Mutating a nanobody against formate dehydrogenase

Our target is formate dehydrogenase from Gammaproteobacteria, possibly just one domain of it: MSHRTQNLIKMINQIADHTPLKDGDEKAAEVVAAHIQKFWAQPMRADIKHYLETDGSELNVLAAKAVRLL

Our starting nanobody, numbered sequentially along its chain, is: QVQLVESGGGLVQAGDSLRLSCAASGRDFSEYWLGWFRQAPGKERERVASIRGGSGDTDYADSVKGRFTISRDNAKRTLYLQMNTLKPEDTAVYYCAAKRGTSGHYWGQGTQVTVSS

Here is the predicted structure of the unmutated complex.
């Protein structure tokens, strides 16, 4: 796994860890996905989606749900 | 440290069902992230299904959702993959994998599944 992909995993897990769950897991996943759509370049989004398809084991639950919404 | 052995592969016809088993050795089986992966000739290995330690949350590749079911039996230290409505595109070597924390994956040797049309 590349250093770039490792960094993307750390970033999305941190975003997910700091996203409030007060409105439920599905809404929280939408908030994380919206952040990524807005702030991540297309190659970064492609890399994290590919990681989910080929592994996904280092993504926390909320992060994985968010990637599936991209 | 953890050894994984797959079984249950074989040659079947489209529309058939098959159940794969993965026997695990080692401690703390219930804590592991567990997954089934597959690799067809000339293709990249892909995640088919996974189940998290602790929570038991499952996740499936879109191509198998609704047809495949992952489950674990912590007492028997065994991971299962129930594959229903098999299609020729499901033909691959299937691997089970286990991961805990930041370790790399532990892999089994693989079991061949071949689905004829």
């Amino acid at each position: 796994m590349s250093h770039r992909t490792q960094n993307l995993i750390k970033m999305i897990n941190q975003i997910a860890d700091h996203t409030p769950l007060k409105d439920g897991d599905e809404k929280a996943a939408e908030v994380v996905a919206a952040h990524i759509q807005k702030f991540w370049a297309q190659p970064m989004r492609a890399d994290i989606k590919h990681y989910l398809e080929t592994d996904g084991s280092e993504l926390n639950v909320l992060a994985a749900k968010a990637v599936r919404l991209l | 440290q953890v050894q994984l052995v797959e079984s249950g592969g074989g040659l079947v016809q489209a529309g058939d069902s098959l159940r794969l088993s993965c026997a695990a050795s080692g401690r703390d089986f219930s804590e592991y992230w567990l997954g089934w992966f597959r690799q067809a000739p000339g293709k990249e290995r892909e995640r088919v299904a996974s189940i998290r330690g602790g929570s038991g949350d499952t996740d499936y590749a879109d191509s198998v959702k609704g047809r495949f079911t992952i489950s674990r039996d912590n007492a028997k230290r065994t991971l299962y993959l129930q594959m229903n409505t098999l299609k020729p595109e499901d033909t691959a070597v299937y691997y089970c994998a286990a991961k805990r924390g930041t370790s790399g994956h532990y892999w089994g040797q693989g079991t061949q599944v071949t689905v004829s049309s």

Every structure and every effect on binding here comes from computation rather than experiment.

We begin with D57T + K99R, and as far as predicted binding goes, the pair is strongly detrimental. In the baseline, our best design so far, binder Asp57 in CDR2 only grazes target Val61, while binder Lys99 in CDR3 lies against target Glu58 and forms a salt bridge with it. Arginine keeps that positive charge, yet the mutant cannot be placed reliably on the target. We cannot say which mutation is responsible.

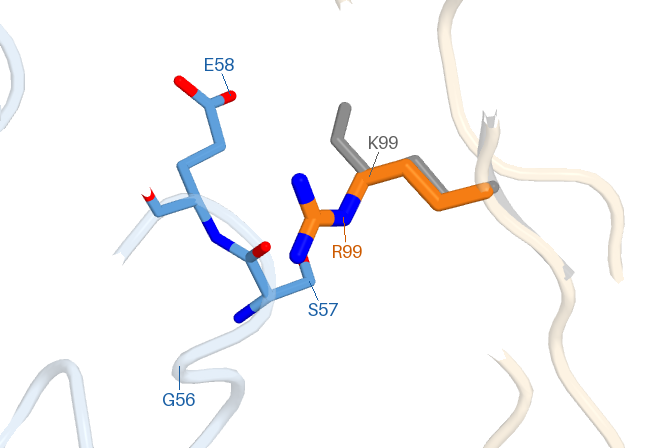
K99R is overlaid on the baseline pose near target Gly56, Ser57 and Glu58, with the old side chain gray, the new one orange and the target's residues blue. Each close-up shows one of several predicted models, with close polar atoms joined by dashes; the text follows the consensus of the predictions, so the two can differ.

The binder bearing R52K + D59S is predicted to engage the target far less tightly than the baseline does. Both positions are in CDR2. Binder Arg52 hydrogen-bonds to the backbone of target Leu59 and rests on Asn60 and Val61, and binder Asp59 makes a salt bridge with target Arg68. The mutant has no dependable pose, and two sets of contacts may have been disturbed at once.

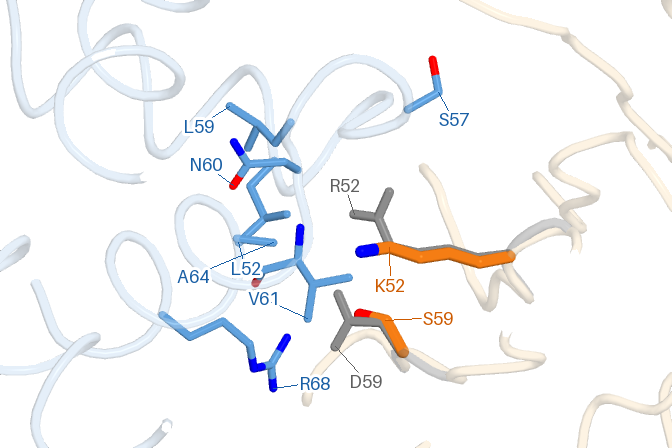
R52K + D59S is overlaid on the baseline pose, with target Leu59, Asn60, Val61 and Arg68 among the residues drawn.

Now take R52K alone, and think of it as a downgrade to predicted binding, though a milder one than the pair. Its pose is again uncertain. Lysine keeps the charge but lacks arginine's flat guanidinium group, so I infer that shape and reach matter beside the target's Leu59 to Val61 stretch.

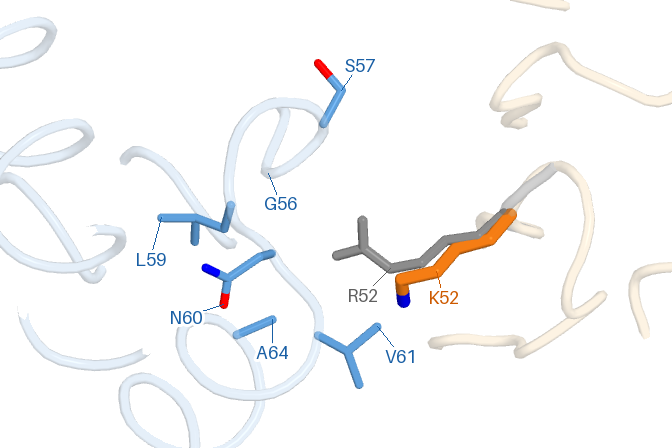
R52K is overlaid on the baseline pose beside target Leu59, Asn60 and Val61.

Introducing D57L is expected to lower binding sharply. You might think a leucine would suit target Val61 better than an aspartate that hardly reaches it, but no convincing complex emerges. The contacts do not explain this loss, although it suggests that being hydrophobic is not enough at binder position 57.

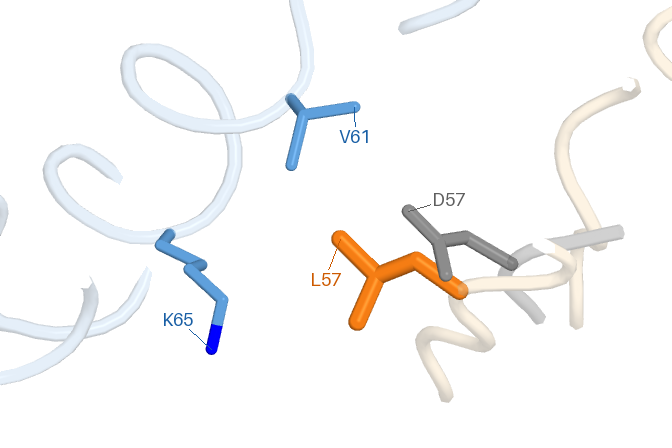
D57L is shown with target Val61 and Lys65.

Modelled binding after D57H + D59F is far worse than that of the baseline. Two CDR2 carboxylates become rings, one near target Val61 and one facing target Arg68, and the binder's placement becomes unclear. Phenylalanine cannot replace the salt bridge to Arg68, which is a plausible cause, but we cannot judge the histidine separately.

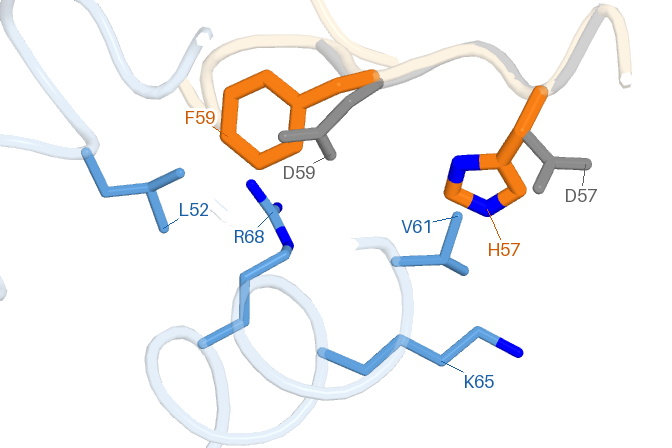
D57H + D59F is overlaid on the baseline pose near target Leu52, Val61, Lys65 and Arg68.

For computed binding, D59G is highly detrimental. Here binder position 59 changes by itself, and the side chain that touches and pairs with target Arg68 is simply gone. No trustworthy pose remains. The lost salt bridge is the natural explanation, though glycine may also loosen the backbone.

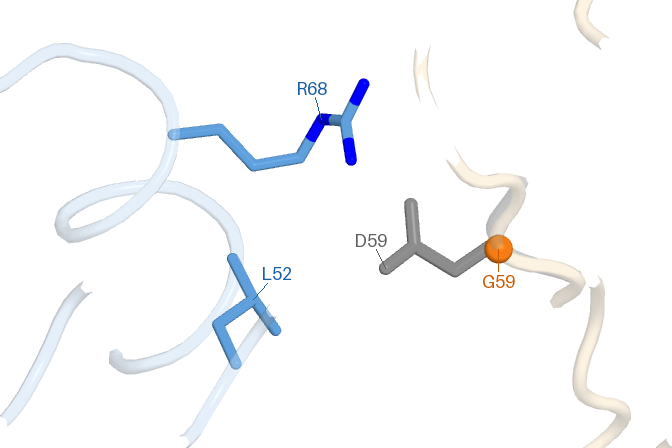
D59G is overlaid on the baseline pose near target Leu52 and Arg68.

With D59Y + H105Y, the binder is predicted to hold the target much more weakly than the baseline does. Binder His105, in CDR3, hydrogen-bonds to target Asp55, so this design alters that contact along with the Arg68 salt bridge. Tyrosine can make hydrogen bonds, but it is bulkier than either original residue and carries no negative charge. The pose is unresolved, and the blame cannot be divided.

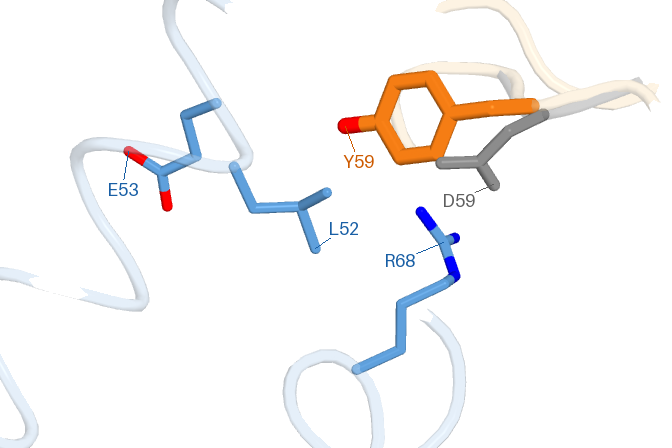
D59Y is overlaid on the baseline pose near target Leu52, Glu53 and Arg68.

Think of D59E + K99R as a major downgrade to predicted binding. Both mutations preserve charge, so in principle the binder's salt bridges to target Arg68 and Glu58 could survive. Yet the complex is no longer well defined. Perhaps at least one of these pairings depends on exact side-chain length.

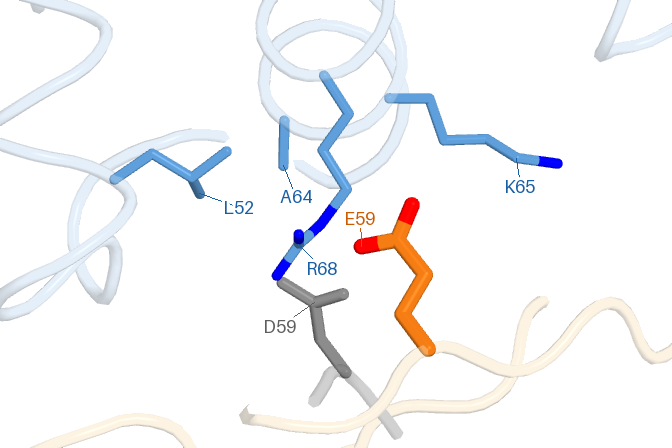
D59E is shown with target Leu52, Ala64, Lys65 and Arg68.

Introducing D28S + R52Y is expected to raise binding substantially. Binder position 28, in CDR1, makes no lasting contact with the target before or after. Binder Tyr52 does what the arginine did, hydrogen-bonding to the backbone of target Leu59 and lying against Asn60 and Val61, and the binder's framework Arg47 gains packing on target Leu52. A rigid, neutral ring may fit this spot better than a flexible cation, though this design cannot separate the two mutations. We carry both forward as the new baseline.

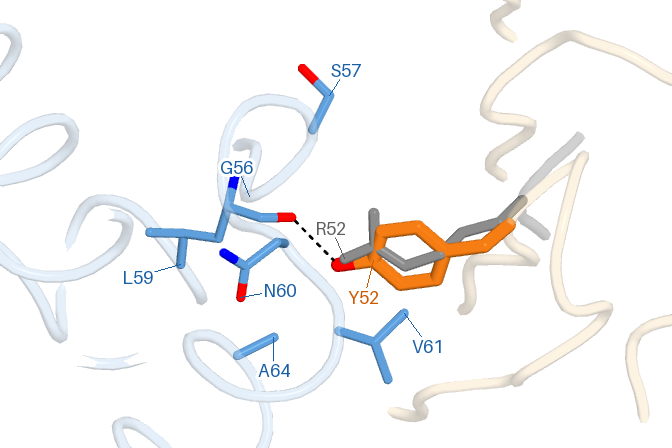
R52Y is shown with target residues including Leu59, Asn60 and Val61.

Predicted binding after Y52D is much poorer than that of this baseline, and the binder has no settled position. Aspartate is probably too short to cover target Asn60 and Val61. Nor can its carboxylate donate a hydrogen bond to the backbone of target Leu59, as tyrosine and arginine both could.

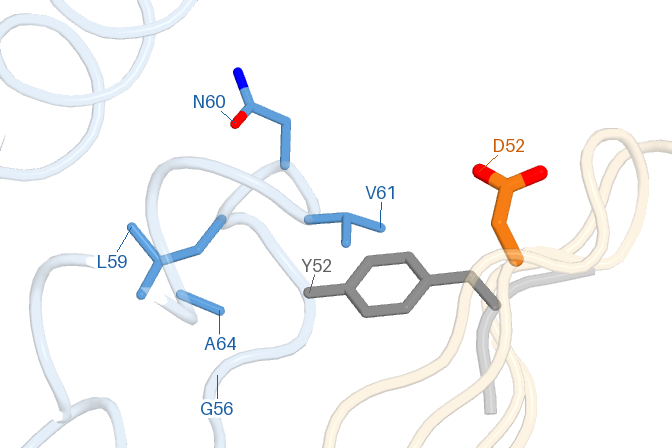
Y52D is shown with target Gly56, Leu59, Asn60, Val61 and Ala64.

As far as modelled binding goes, D57Y is beneficial. In the current baseline, binder Asp57 rests on target Val61, and tyrosine keeps that contact while extending to target Lys65 on the same helix. A broad ring can plausibly lie across both the valine and the hydrocarbon part of the lysine. Leucine may have lacked that reach, although it was tried with Arg52 still in the binder. Tyr57 joins the baseline.

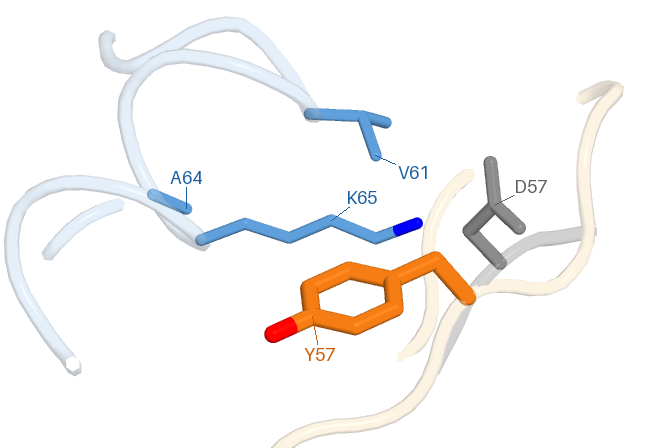
D57Y is shown with target Val61, Ala64 and Lys65.

The binder bearing Y52R is predicted to engage the target far less tightly than the baseline does. We give up a tyrosine that bonds to the backbone of target Leu59 and packs against Val61, and the pose becomes doubtful. Because binder Ser28 stays in place, this reversal isolates position 52 and suggests that tyrosine contributed to the earlier paired gain.

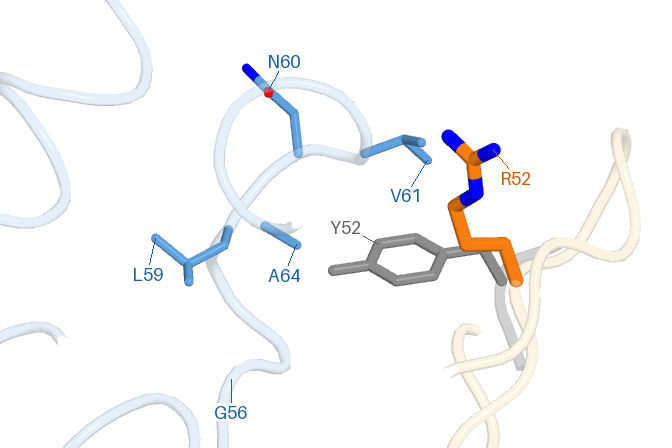
Y52R is overlaid on the baseline pose beside target Leu59, Asn60 and Val61.

Think of Y57W as an upgrade to predicted binding. The larger ring keeps target Val61 and Lys65 and adds Ala64. Elsewhere, binder Arg47 loses its hydrogen bond to the backbone of target Asp55, and binder His105 loses its bonds to target Asp55 and Ser57. The wider coverage of the helix seems to outweigh those losses, and Trp57 enters the baseline.

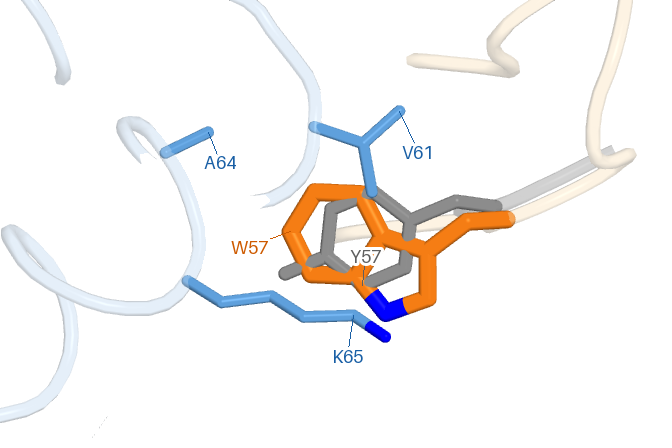
Y57W is shown with target Val61, Ala64 and Lys65.

Introducing W33T + D59E is expected to lower binding greatly. Binder Trp33, in CDR1, covers Gly56 and Ser57 in the target's loop, and threonine offers far less surface. Meanwhile, glutamate lengthens the binder side chain that pairs with target Arg68. With no credible pose, and with D59E again accompanied by another mutation, either could be the cause.

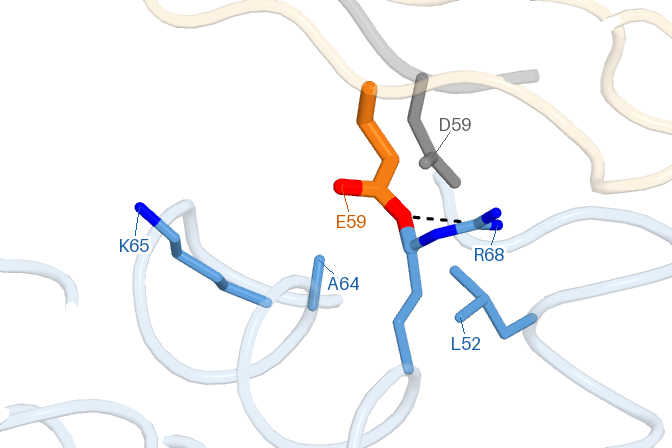
D59E is shown near target Leu52, Ala64, Lys65 and Arg68.

Computed binding after W57S falls far below that of the baseline. This time we can see what changes: serine still touches target Val61 but no longer reaches Ala64 or Lys65. Binder His105 recovers its hydrogen bonds to target Asp55 and Ser57, and that does not rescue the design. This supports the idea that aromatic coverage of the helix is worth more than those two bonds.

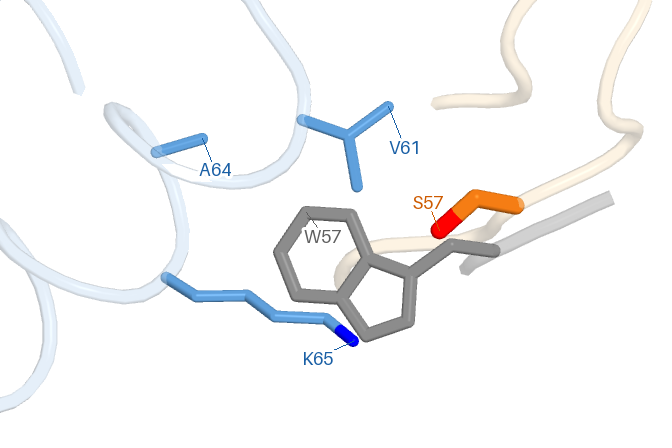
W57S is shown with target Val61, Ala64 and Lys65.

For predicted binding, S55T + D59S is strongly detrimental. Binder position 55, in CDR2, only brushes target Val61 as either serine or threonine. Binder Ser59, however, loses the salt bridge and is left scarcely touching target Arg68. The same two hydrogen bonds from binder His105 return without making up the difference. The contacts point to position 59, though the threonine is not tested alone.

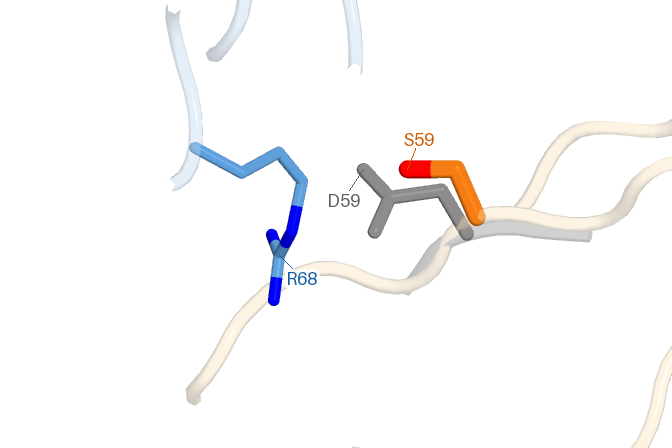
D59S is shown with target Arg68.

The binder bearing D59V is predicted to engage the target much less tightly than the baseline does, with no reliable pose. Valine is close to aspartate in size but cannot pair with the charge of target Arg68. Taken together with the glycine result, this suggests that binder position 59 needs its carboxylate.

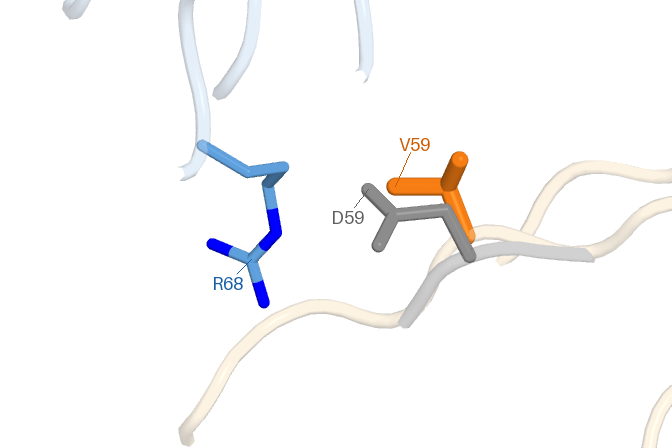
D59V is overlaid on the baseline pose beside target Arg68.

The best design overall carries D28S + R52Y + D57W. It is predicted to bind far better than the starting nanobody, and its interface is modelled with confidence.

Here is its sequence: QVQLVESGGGLVQAGDSLRLSCAASGRSFSEYWLGWFRQAPGKERERVASIYGGSGWTDYADSVKGRFTISRDNAKRTLYLQMNTLKPEDTAVYYCAAKRGTSGHYWGQGTQVTVSS

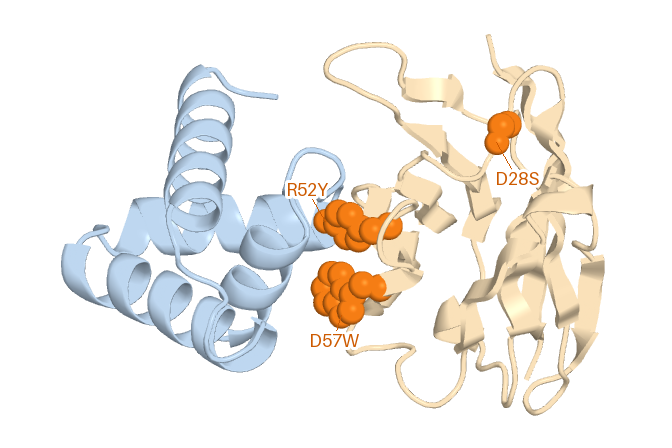
The whole final complex is shown with the target pale blue, the binder pale orange and the side chains that differ from the start as orange spheres.

So what does this target want? The predictions favor two aromatic residues in the binder's CDR2. At position 52 they favor tyrosine, which bonds to the backbone of target Leu59 while packing against Asn60 and Val61. At position 57 they favor a large ring, best of all tryptophan, spanning target Val61, Ala64 and Lys65. Beside these, they favor keeping binder Asp59 paired with target Arg68. Every design that replaces it fares much worse, although only glycine and valine are tested alone.

The rest of the modelled interface is supported less directly. Binder Trp33 covers target Gly56 and Ser57, and binder Lys99 pairs with target Glu58, but both are only changed alongside other mutations. The binder's framework is never varied: Phe37 meets target Asp55, Glu44 meets His50 and Thr54, Arg47 meets Leu52 and Glu53, and both Asp62 and the Tyr60 backbone engage Arg68.

The predictions argue against arginine, lysine or aspartate at binder position 52, against serine or leucine at 57, and against removing the charge at 59. They also warn against assuming that a swap is safe because it keeps the charge, or that extra hydrogen bonds will repay lost packing. What they favor is broad aromatic contact around target Val61, with a short acidic side chain held against target Arg68.